User: The target is a DUF1569 domain-containing protein from Pseudomonadota.

Target sequence: MADTPKVQSLDDVLRWLDRLENATQVHSLNAWAISATLAHMAQSVDMSMDGFPQPKSVLFQSTLGSAAFAVFRLRGRMSHGLTEPIPGAPALPQTTNWKPGVAQLRTAVQRFQRHTGTLQPHFAYGALSHADYALAHTLHIANHQDDITVA

Starting nanobody sequence: EVQLLESGGGLVQPGGSLRLSCAASGFILKYDLDSWVRQAPGKGPEWVSGILLILNKTYYADSVKGRFTISRDNSKNTLYLQMNSLRAEDTAVYYCARIDLNDPAGDEVKMYRGQGTLVTVSS

The predicted pose of the binder on its target:
């Protein structure tokens, strides 16, 4: 068992993914298989560029959603259910092999870091700048790290 | 223990004004959204307005924007809703509530509320 430092940037995420790629074992501590958790995180990153299938109303985004993101930014951490899929997202794989999910998440993060075009509104938080979205993705991934063990 | 007590409701004519108060006792969580929620007869609850204490930022539902003003007196631990230009459709039981923002997209929004105060807008 090893303690994994919480990621604080998307570069930290890429370094963490290198550790997962080279690990002997990677396990999920919650109800989702490790492949599902990694794919879920990759979906979230990709959808910031591609669009979310079932966004909350604009009113929700501009009120409760905006307030929630402001709290997460102030606290420096995000908390939400660790086995809640993105509304309307594709089915998640249910396997113990973590390496395809690592590759998927790495590709999504690298794509996001190089992205210069229009970003799509977050389904709950609404429109975010590239910098705020980078923070949102970092906090989301950091929240999931608590349930992932690396050997 | 947090206890919330609403007051200030009553009968008012259309176009009139009322000021609702919510006295709070007990521990206050600074990251909660201090809110007003209303429930009209035969309808589900509707979030009306909120103030995020840590940032002193206010939010309003479109149906009340420009007519209602939320405010808070931190020294008295009291939340207010100034309601102007009242309409018949504002008739409802009004509750003050604390909304936990840690999981706003989840199926369950945790909140604490009082017993409510009735506002009736009628000719």
């Amino acid at each position: 068992m090893a303690d994994t430092p919480k990621v604080q940037s998307l570069d930290d995420v890429l370094r963490w993914l290198d550790r997962l790629e080279n690990a002997t074992q990677v396990h999920s501590l919650n109800a989702w298989a490790i492949s599902a958790t990694l794919a879920h995180m990759a979906q979230s990153v990709d959808m910031s560029m591609d669009g979310f299938p079932q966004p909350k109303s604009v009113l929700f985004q501009s009120t409760l959603g905006s307030a929630a993101f402001a709290v997460f930014r102030l606290r420096g951490r995000m908390s939400h259910g660790l086995t809640e899929p993105i509304p309307g997202a594709p089915a998640l794989p249910q396997t113990t092999n973590w390496k395809p999910g690592v590759a998927q998440l790495r590709t999504a993060v690298q794509r996001f870091q190089r992205h210069t075009g229009t970003l799509q509104p977050h389904f709950a938080y609404g429109a975010l700048s590239h910098a705020d979205y980078a923070l949102a993705h970092t906090l989301h991934i950091a929240n999931h790290q608590d349930d992932i063990t690396v050997a | 223990e947090v206890q919330l007590l609403e007051s200030g409701g009553g009968l008012v004519q259309p176009g009139g004004s009322l000021r609702l108060s919510c006295a709070a006792s007990g521990f206050i969580l600074k990251y909660d959204l201090d809110s007003w929620v209303r429930q009209a007869p035969g309808k589900g609850p509707e979030w009306v307005s909120g103030i995020l204490l840590i940032l002193n930022k206010t939010y309003y539902a479109d149906s009340v924007k420009g007519r209602f003003t939320i405010s808070r007196d931190n020294s008295k631990n009291t939340l207010y809703l100034q309601m102007n230009s009242l309409r018949a459709e504002d008739t409802a039981v009004y509750y003050c509530a604390r909304i936990d923002l840690n999981d706003p997209a989840g199926d369950e929004v945790k909140m604490y509320r009082g017993q409510g105060t009735l506002v009736t807008v009628s000719s």

All structures and binding effects discussed here are computed, not measured.

Numbering each chain sequentially, what happens when the first trial changes the binder's Y to Q at position 59?

Advisor: Computed binding goes down. In the parent sequence, meaning the best design so far, Y59 of CDR2 rests against target T63 and A67. The variant has no reliable predicted pose, but glutamine plausibly cannot replace the ring's broad packing surface.

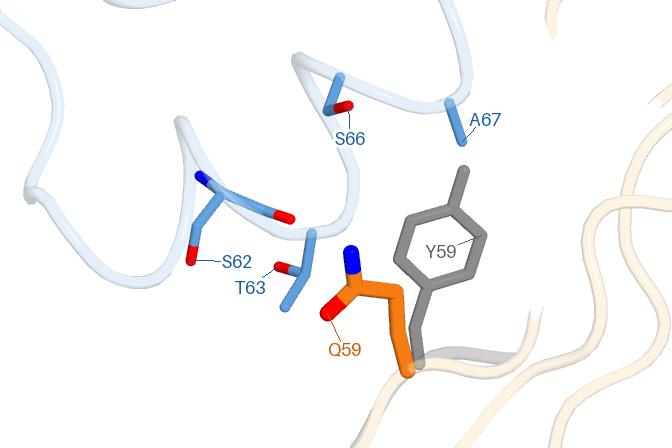
Y to Q at position 59, overlaid on the parent's pose, with the old side chain gray, the new one orange, and target S62, T63, S66 and A67 blue. In every panel, a dashed line is a polar contact in that particular model; the description keeps to bonds found in a majority of the models.

User: What about Y to K at position 31 with N to D at position 102?

Advisor: With this pair, computed binding goes down. Y31 in CDR1 lies against target V71, L74 and R75, while N102 in CDR3 hydrogen-bonds to that same arginine. The variant cannot be placed with confidence. Lysine may trade aromatic packing for repulsion near R75, though either change could be responsible.

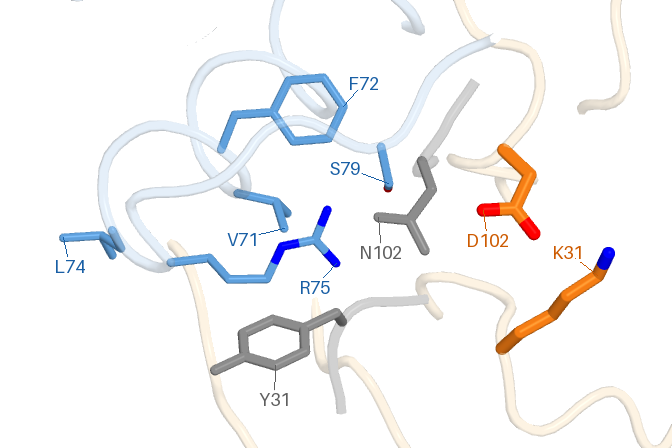
Y to K at position 31 and N to D at position 102, near target V71, L74 and R75.

User: And Y to F at position 31 with I to R at position 54?

Advisor: Computed binding goes down, and no dependable pose emerges. Phenylalanine keeps the ring that meets target V71, L74 and R75, but lacks the hydroxyl. Arginine puts a charge where I54 of CDR2 touches target L74. That seems the harsher substitution, but the trial does not separate them.

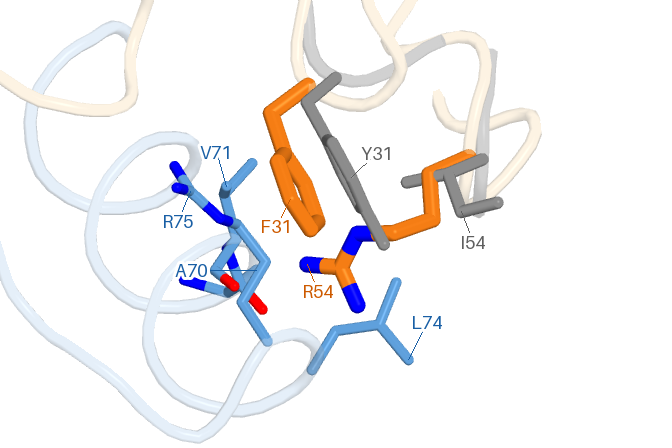
Y to F at position 31 and I to R at position 54, overlaid on the parent's pose beside target V71, L74 and R75.

User: What does I to Y at position 54 do alone?

Advisor: It makes computed binding go down. Isoleucine offers target L74 a compact hydrophobic partner. Tyrosine may be too bulky there, although its contacts are unknown because the variant's placement is uncertain.

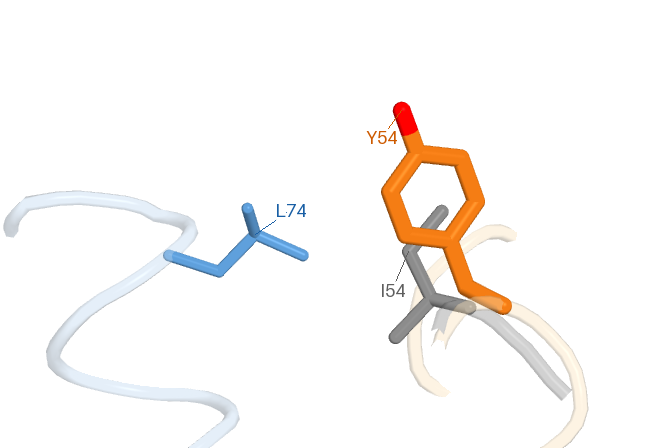
I to Y at position 54, superimposed on the parent's pose next to target L74.

User: How about L to Y at position 33 with I to P at position 54?

Advisor: Here computed binding goes down, with no trustworthy pose. L33 in CDR1 only grazes target L64, and I54 contacts target L74. Tyrosine might crowd the interface, or proline might distort the CDR2 backbone.

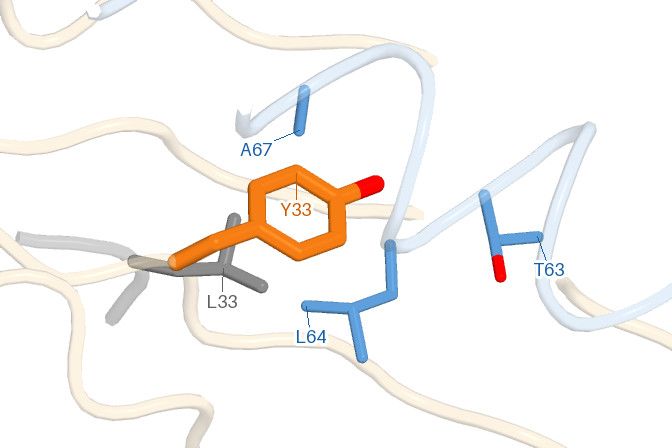
L to Y at position 33, with target T63, L64 and A67.

User: What follows from L to V at position 52 and Y to N at position 59?

Advisor: Computed binding goes down. These CDR2 residues sit on a helical stretch of the target, L52 against V71 and Y59 against T63 and A67. Both replacements are shorter and may fail to reach it, but there is no reliable pose to confirm that.

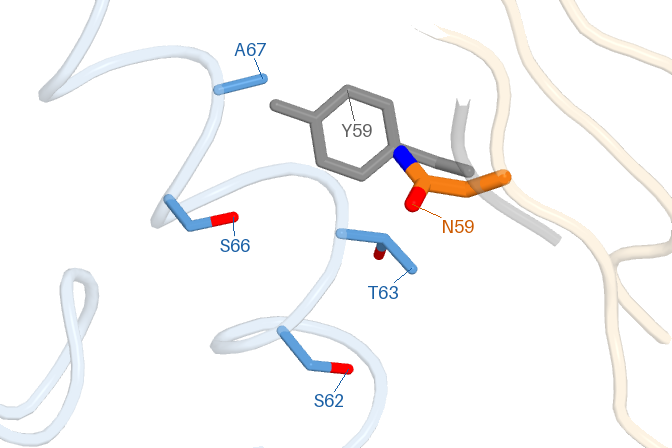
Y to N at position 59, with target S62, T63, S66 and A67.

User: What about P to V at position 104?

Advisor: Computed binding goes up sharply, and this variant becomes the parent sequence. P104 in CDR3 contacts target A68, whereas valine also reaches target F60 and L64. Elsewhere, binder V109 now meets target F60, and binder D103 no longer sits close to the like charge of target E84. Branched valine probably fills this hydrophobic patch better, and removing proline's backbone constraint may let the loop settle.

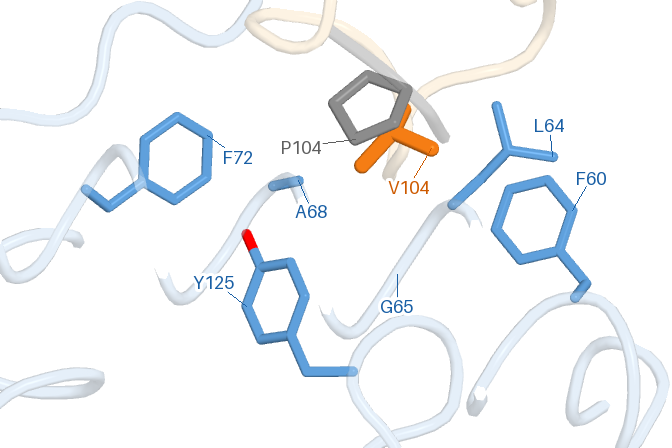
P to V at position 104, among target F60, L64, A68, F72 and Y125.

User: And N to K at position 102 with G to E at position 106?

Advisor: Against the new parent sequence, computed binding goes down. N102 hydrogen-bonds to target R75 and touches S79, while lysine only brushes target F72, S79 and H80. In the same loop, G106 has faint contact with target K56 and E84. Its replacement gains hydrogen bonds involving backbone atoms, to target K56 and G81, but presses a negative charge against E84. Repulsion and the lost asparagine contacts may outweigh those gains.

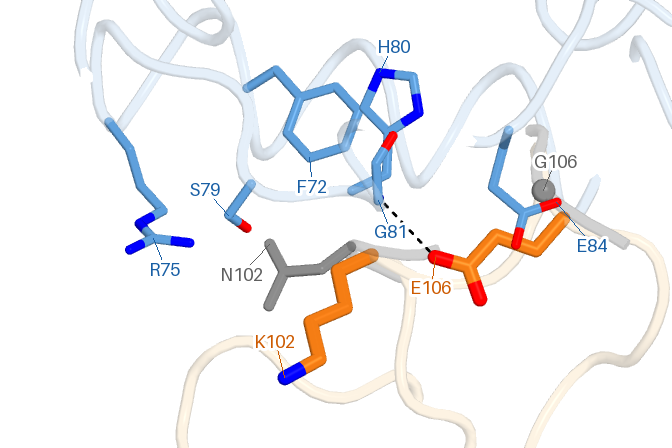
N to K at position 102 and G to E at position 106, with target R75, S79, G81 and E84.

User: What happens with L to F at position 101 and D to E at position 107?

Advisor: Computed binding goes down a long way. In CDR3, phenylalanine keeps leucine's contacts with target A67 and A68 and adds V71 and F72, while position 107 loses its light touch on target E84. Binder L33 gains target A67, but binder L55 leaves target A70, and N102 loses its hydrogen bond to target R75. The pair seems to shift the surrounding interface unfavorably.

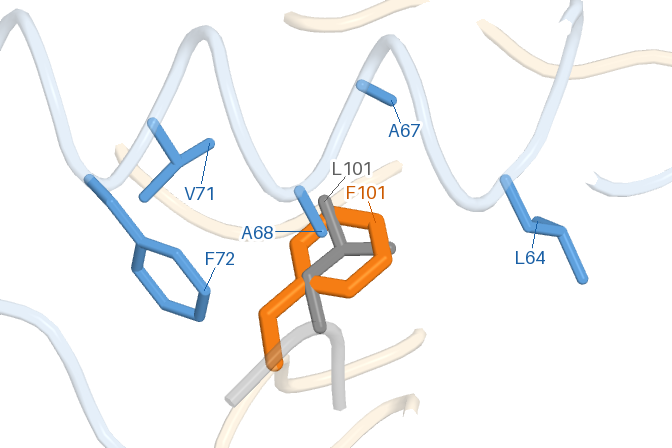
L to F at position 101, with target A67, A68, V71 and F72.

User: And L to F at position 101 by itself?

Advisor: Computed binding goes down, though less steeply. The ring makes the same added contacts, and its backbone hydrogen-bonds to target S79. Again binder L33 gains target A67 and binder L55 loses target A70. The contacts do not readily explain the decline, though the ring may fit too tightly. The comparison suggests that glutamate at 107 adds to the cost in the paired trial.

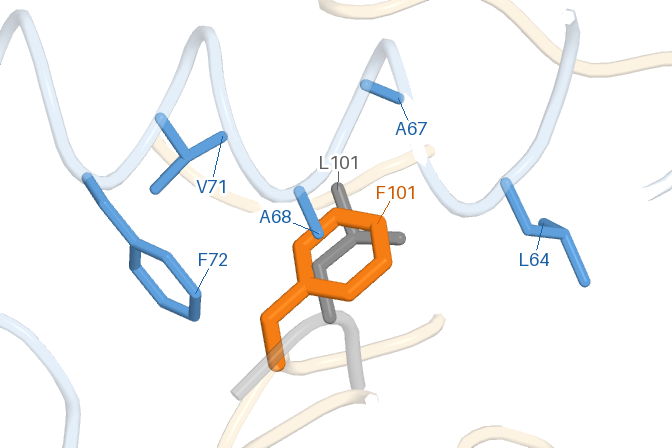
L to F at position 101 alone, beside target L64, A67, A68, V71 and F72.

User: How does L to K at position 101 fare with V to T at position 109?

Advisor: Computed binding goes down heavily, leaving no credible pose. L101 covers target A67 and A68, and V109, also in CDR3, lies against target F60. Both changes bring polar groups to nonpolar surfaces, where shedding water is probably costly.

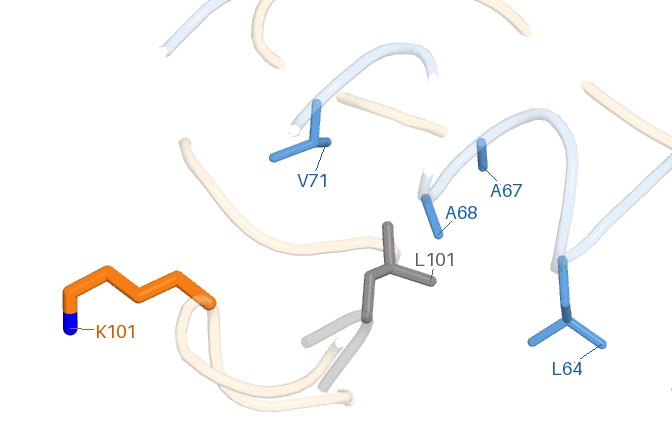
L to K at position 101, overlaid on the parent's pose near target L64, A67, A68 and V71.

User: What about L to F at position 52 with V to L at position 109?

Advisor: By a wide margin, computed binding goes down. L52 fits against target A67 and V71, and V109 against target F60. The replacements remain hydrophobic but are larger, so crowding at either site is a reasonable guess, with no firm pose to check it against.

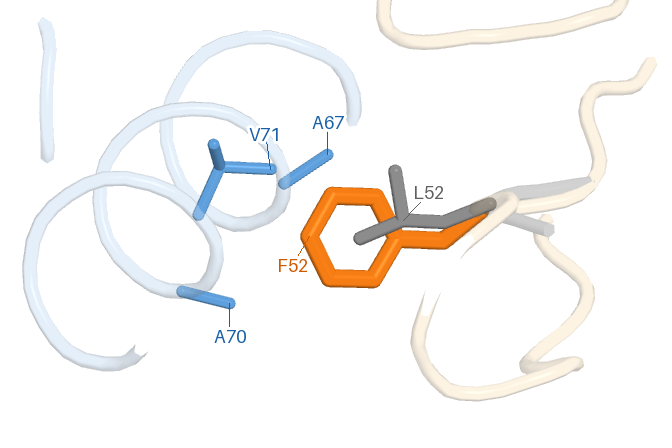
L to F at position 52, superimposed on the parent's pose with target A67, A70 and V71.

User: And I to V at position 54 with L to D at position 101?

Advisor: Computed binding goes down steeply, and the binder's placement becomes uncertain. Valine trims the side chain touching target L74, while aspartate puts a charge where leucine meets target A67 and A68. Burying that charge is the likelier problem, though this trial does not isolate it.

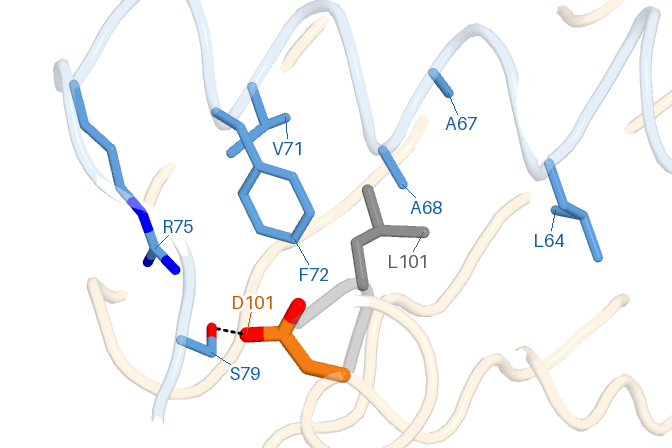
L to D at position 101, with target A67, A68, V71 and R75.

User: What does N to G at position 102 do?

Advisor: This single change makes computed binding go down greatly. No convincing pose is predicted, but glycine lacks the side chain with which asparagine can engage target R75 and S79. It may also make CDR3 too flexible.

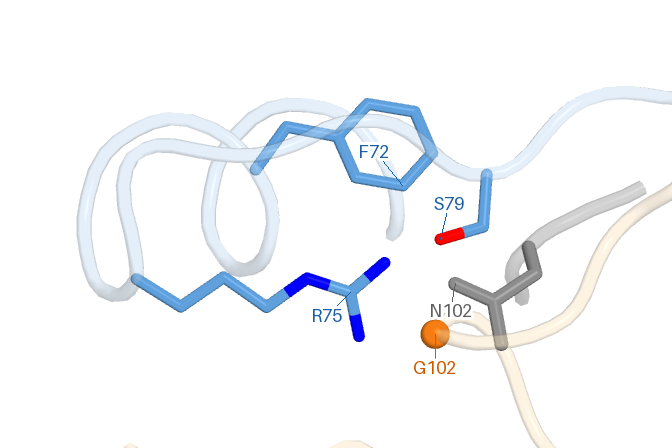
N to G at position 102, overlaid on the parent's pose beside target F72, R75 and S79.

User: What if N to G at position 102 comes with A to G at position 105?

Advisor: Relative to the parent sequence, computed binding again goes far down, without a settled pose. The second change removes the methyl group of A105, which rests on target F123. Its own effect is unclear, since glycine at 102 already causes a large drop.

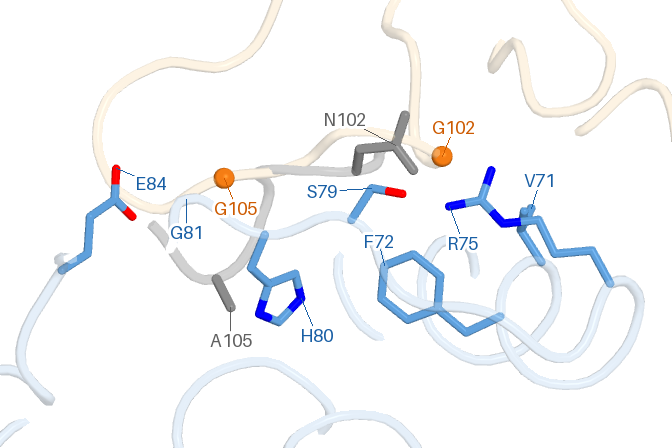
N to G at position 102 and A to G at position 105, overlaid on the parent's pose near target R75, S79, H80 and E84.

User: How about L to N at position 29 with I to V at position 54?

Advisor: Computed binding goes up, and both changes enter the parent sequence. Position 29 in CDR1 has no stable target contact before or after, and V54 preserves the contact with target L74. Binder V109 gains target L64, although N102 loses its hydrogen bond to target R75. The changed residues' own contacts do not explain the gain, which may reflect a subtle repositioning of the loops.

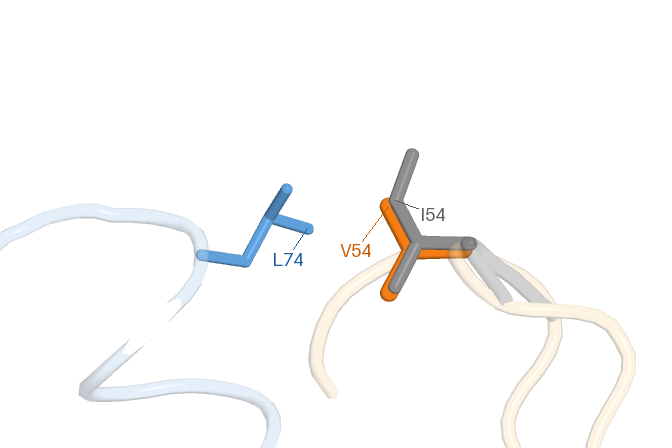
I to V at position 54, next to target L74.

User: What comes of D to M at position 34 with D to P at position 107?

Advisor: Computed binding goes up, so the parent sequence takes both. Neither residue at position 34 in CDR1 engages the target consistently. D107 only skims target E84, whereas proline sits against it. Binder N102 regains its hydrogen bond to target R75, while binder L55 loses target A70. Proline may help by removing a negative charge near E84 and stiffening CDR3, but methionine could contribute indirectly.

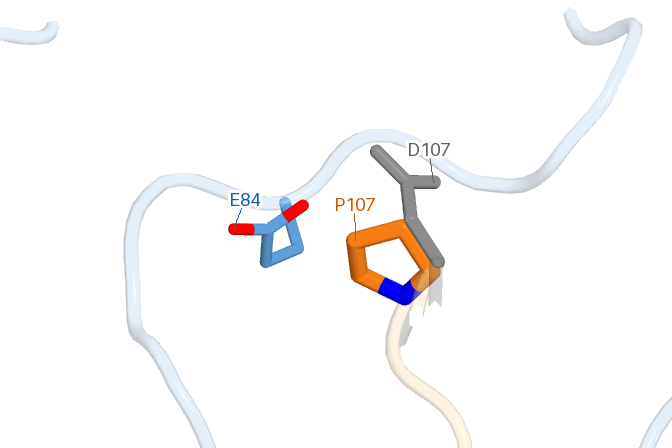
D to P at position 107, beside target E84.

User: And K to R at position 30?

Advisor: Computed binding is essentially unchanged, and the parent sequence keeps K30. Neither side chain at this CDR1 position makes lasting contact with the target, so exchanging one positive residue for another probably matters little.

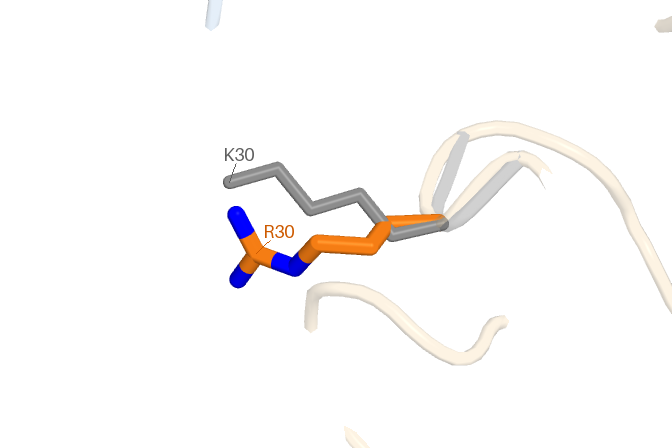
K to R at position 30, with no target residue near enough to be drawn.

User: Which design is best overall, and what does this target want from a binder?

Advisor: The best design carries L to N at position 29, D to M at position 34, I to V at position 54, P to V at position 104 and D to P at position 107. Its computed binding is far above the start's, and its interface is predicted with confidence.

Final sequence: EVQLLESGGGLVQPGGSLRLSCAASGFINKYDLMSWVRQAPGKGPEWVSGILLVLNKTYYADSVKGRFTISRDNSKNTLYLQMNSLRAEDTAVYYCARIDLNDVAGPEVKMYRGQGTLVTVSS

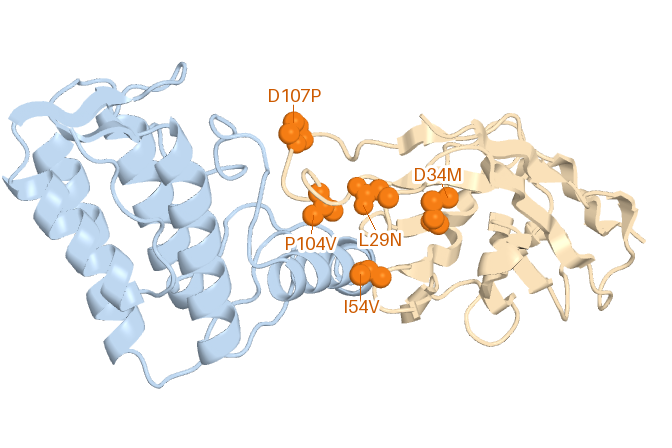
The whole final complex, with the target pale blue, the binder pale orange and the side chains that differ from the start as orange spheres.

The predictions favor closely fitted hydrophobic cover over the target's helical surface from F60 to L74. Binder V104, against target F60, L64 and A68, has the clearest support. Aliphatic L33, L52, V54, L55, L101 and V109 extend the binder's cover, together with aromatic Y31, Y59 and framework W47, while binder A105 meets target F123.

At the polar edge, they favor asparagine at binder position 102, hydrogen-bonded to target R75 and S79, and uncharged proline at 107 beside target E84. Binder D103 also bonds to the backbone of target G81, and the backbone of binder G106 to target K56.

They disfavor tyrosine at 54, glutamine at 59, phenylalanine at 101 and glycine at 102. Less directly, the paired trials argue against charges on the hydrophobic surface, extra bulk at 52 or 109, and glutamate near target E84. In these predictions, a side chain that fits matters more than one that simply touches more of the target.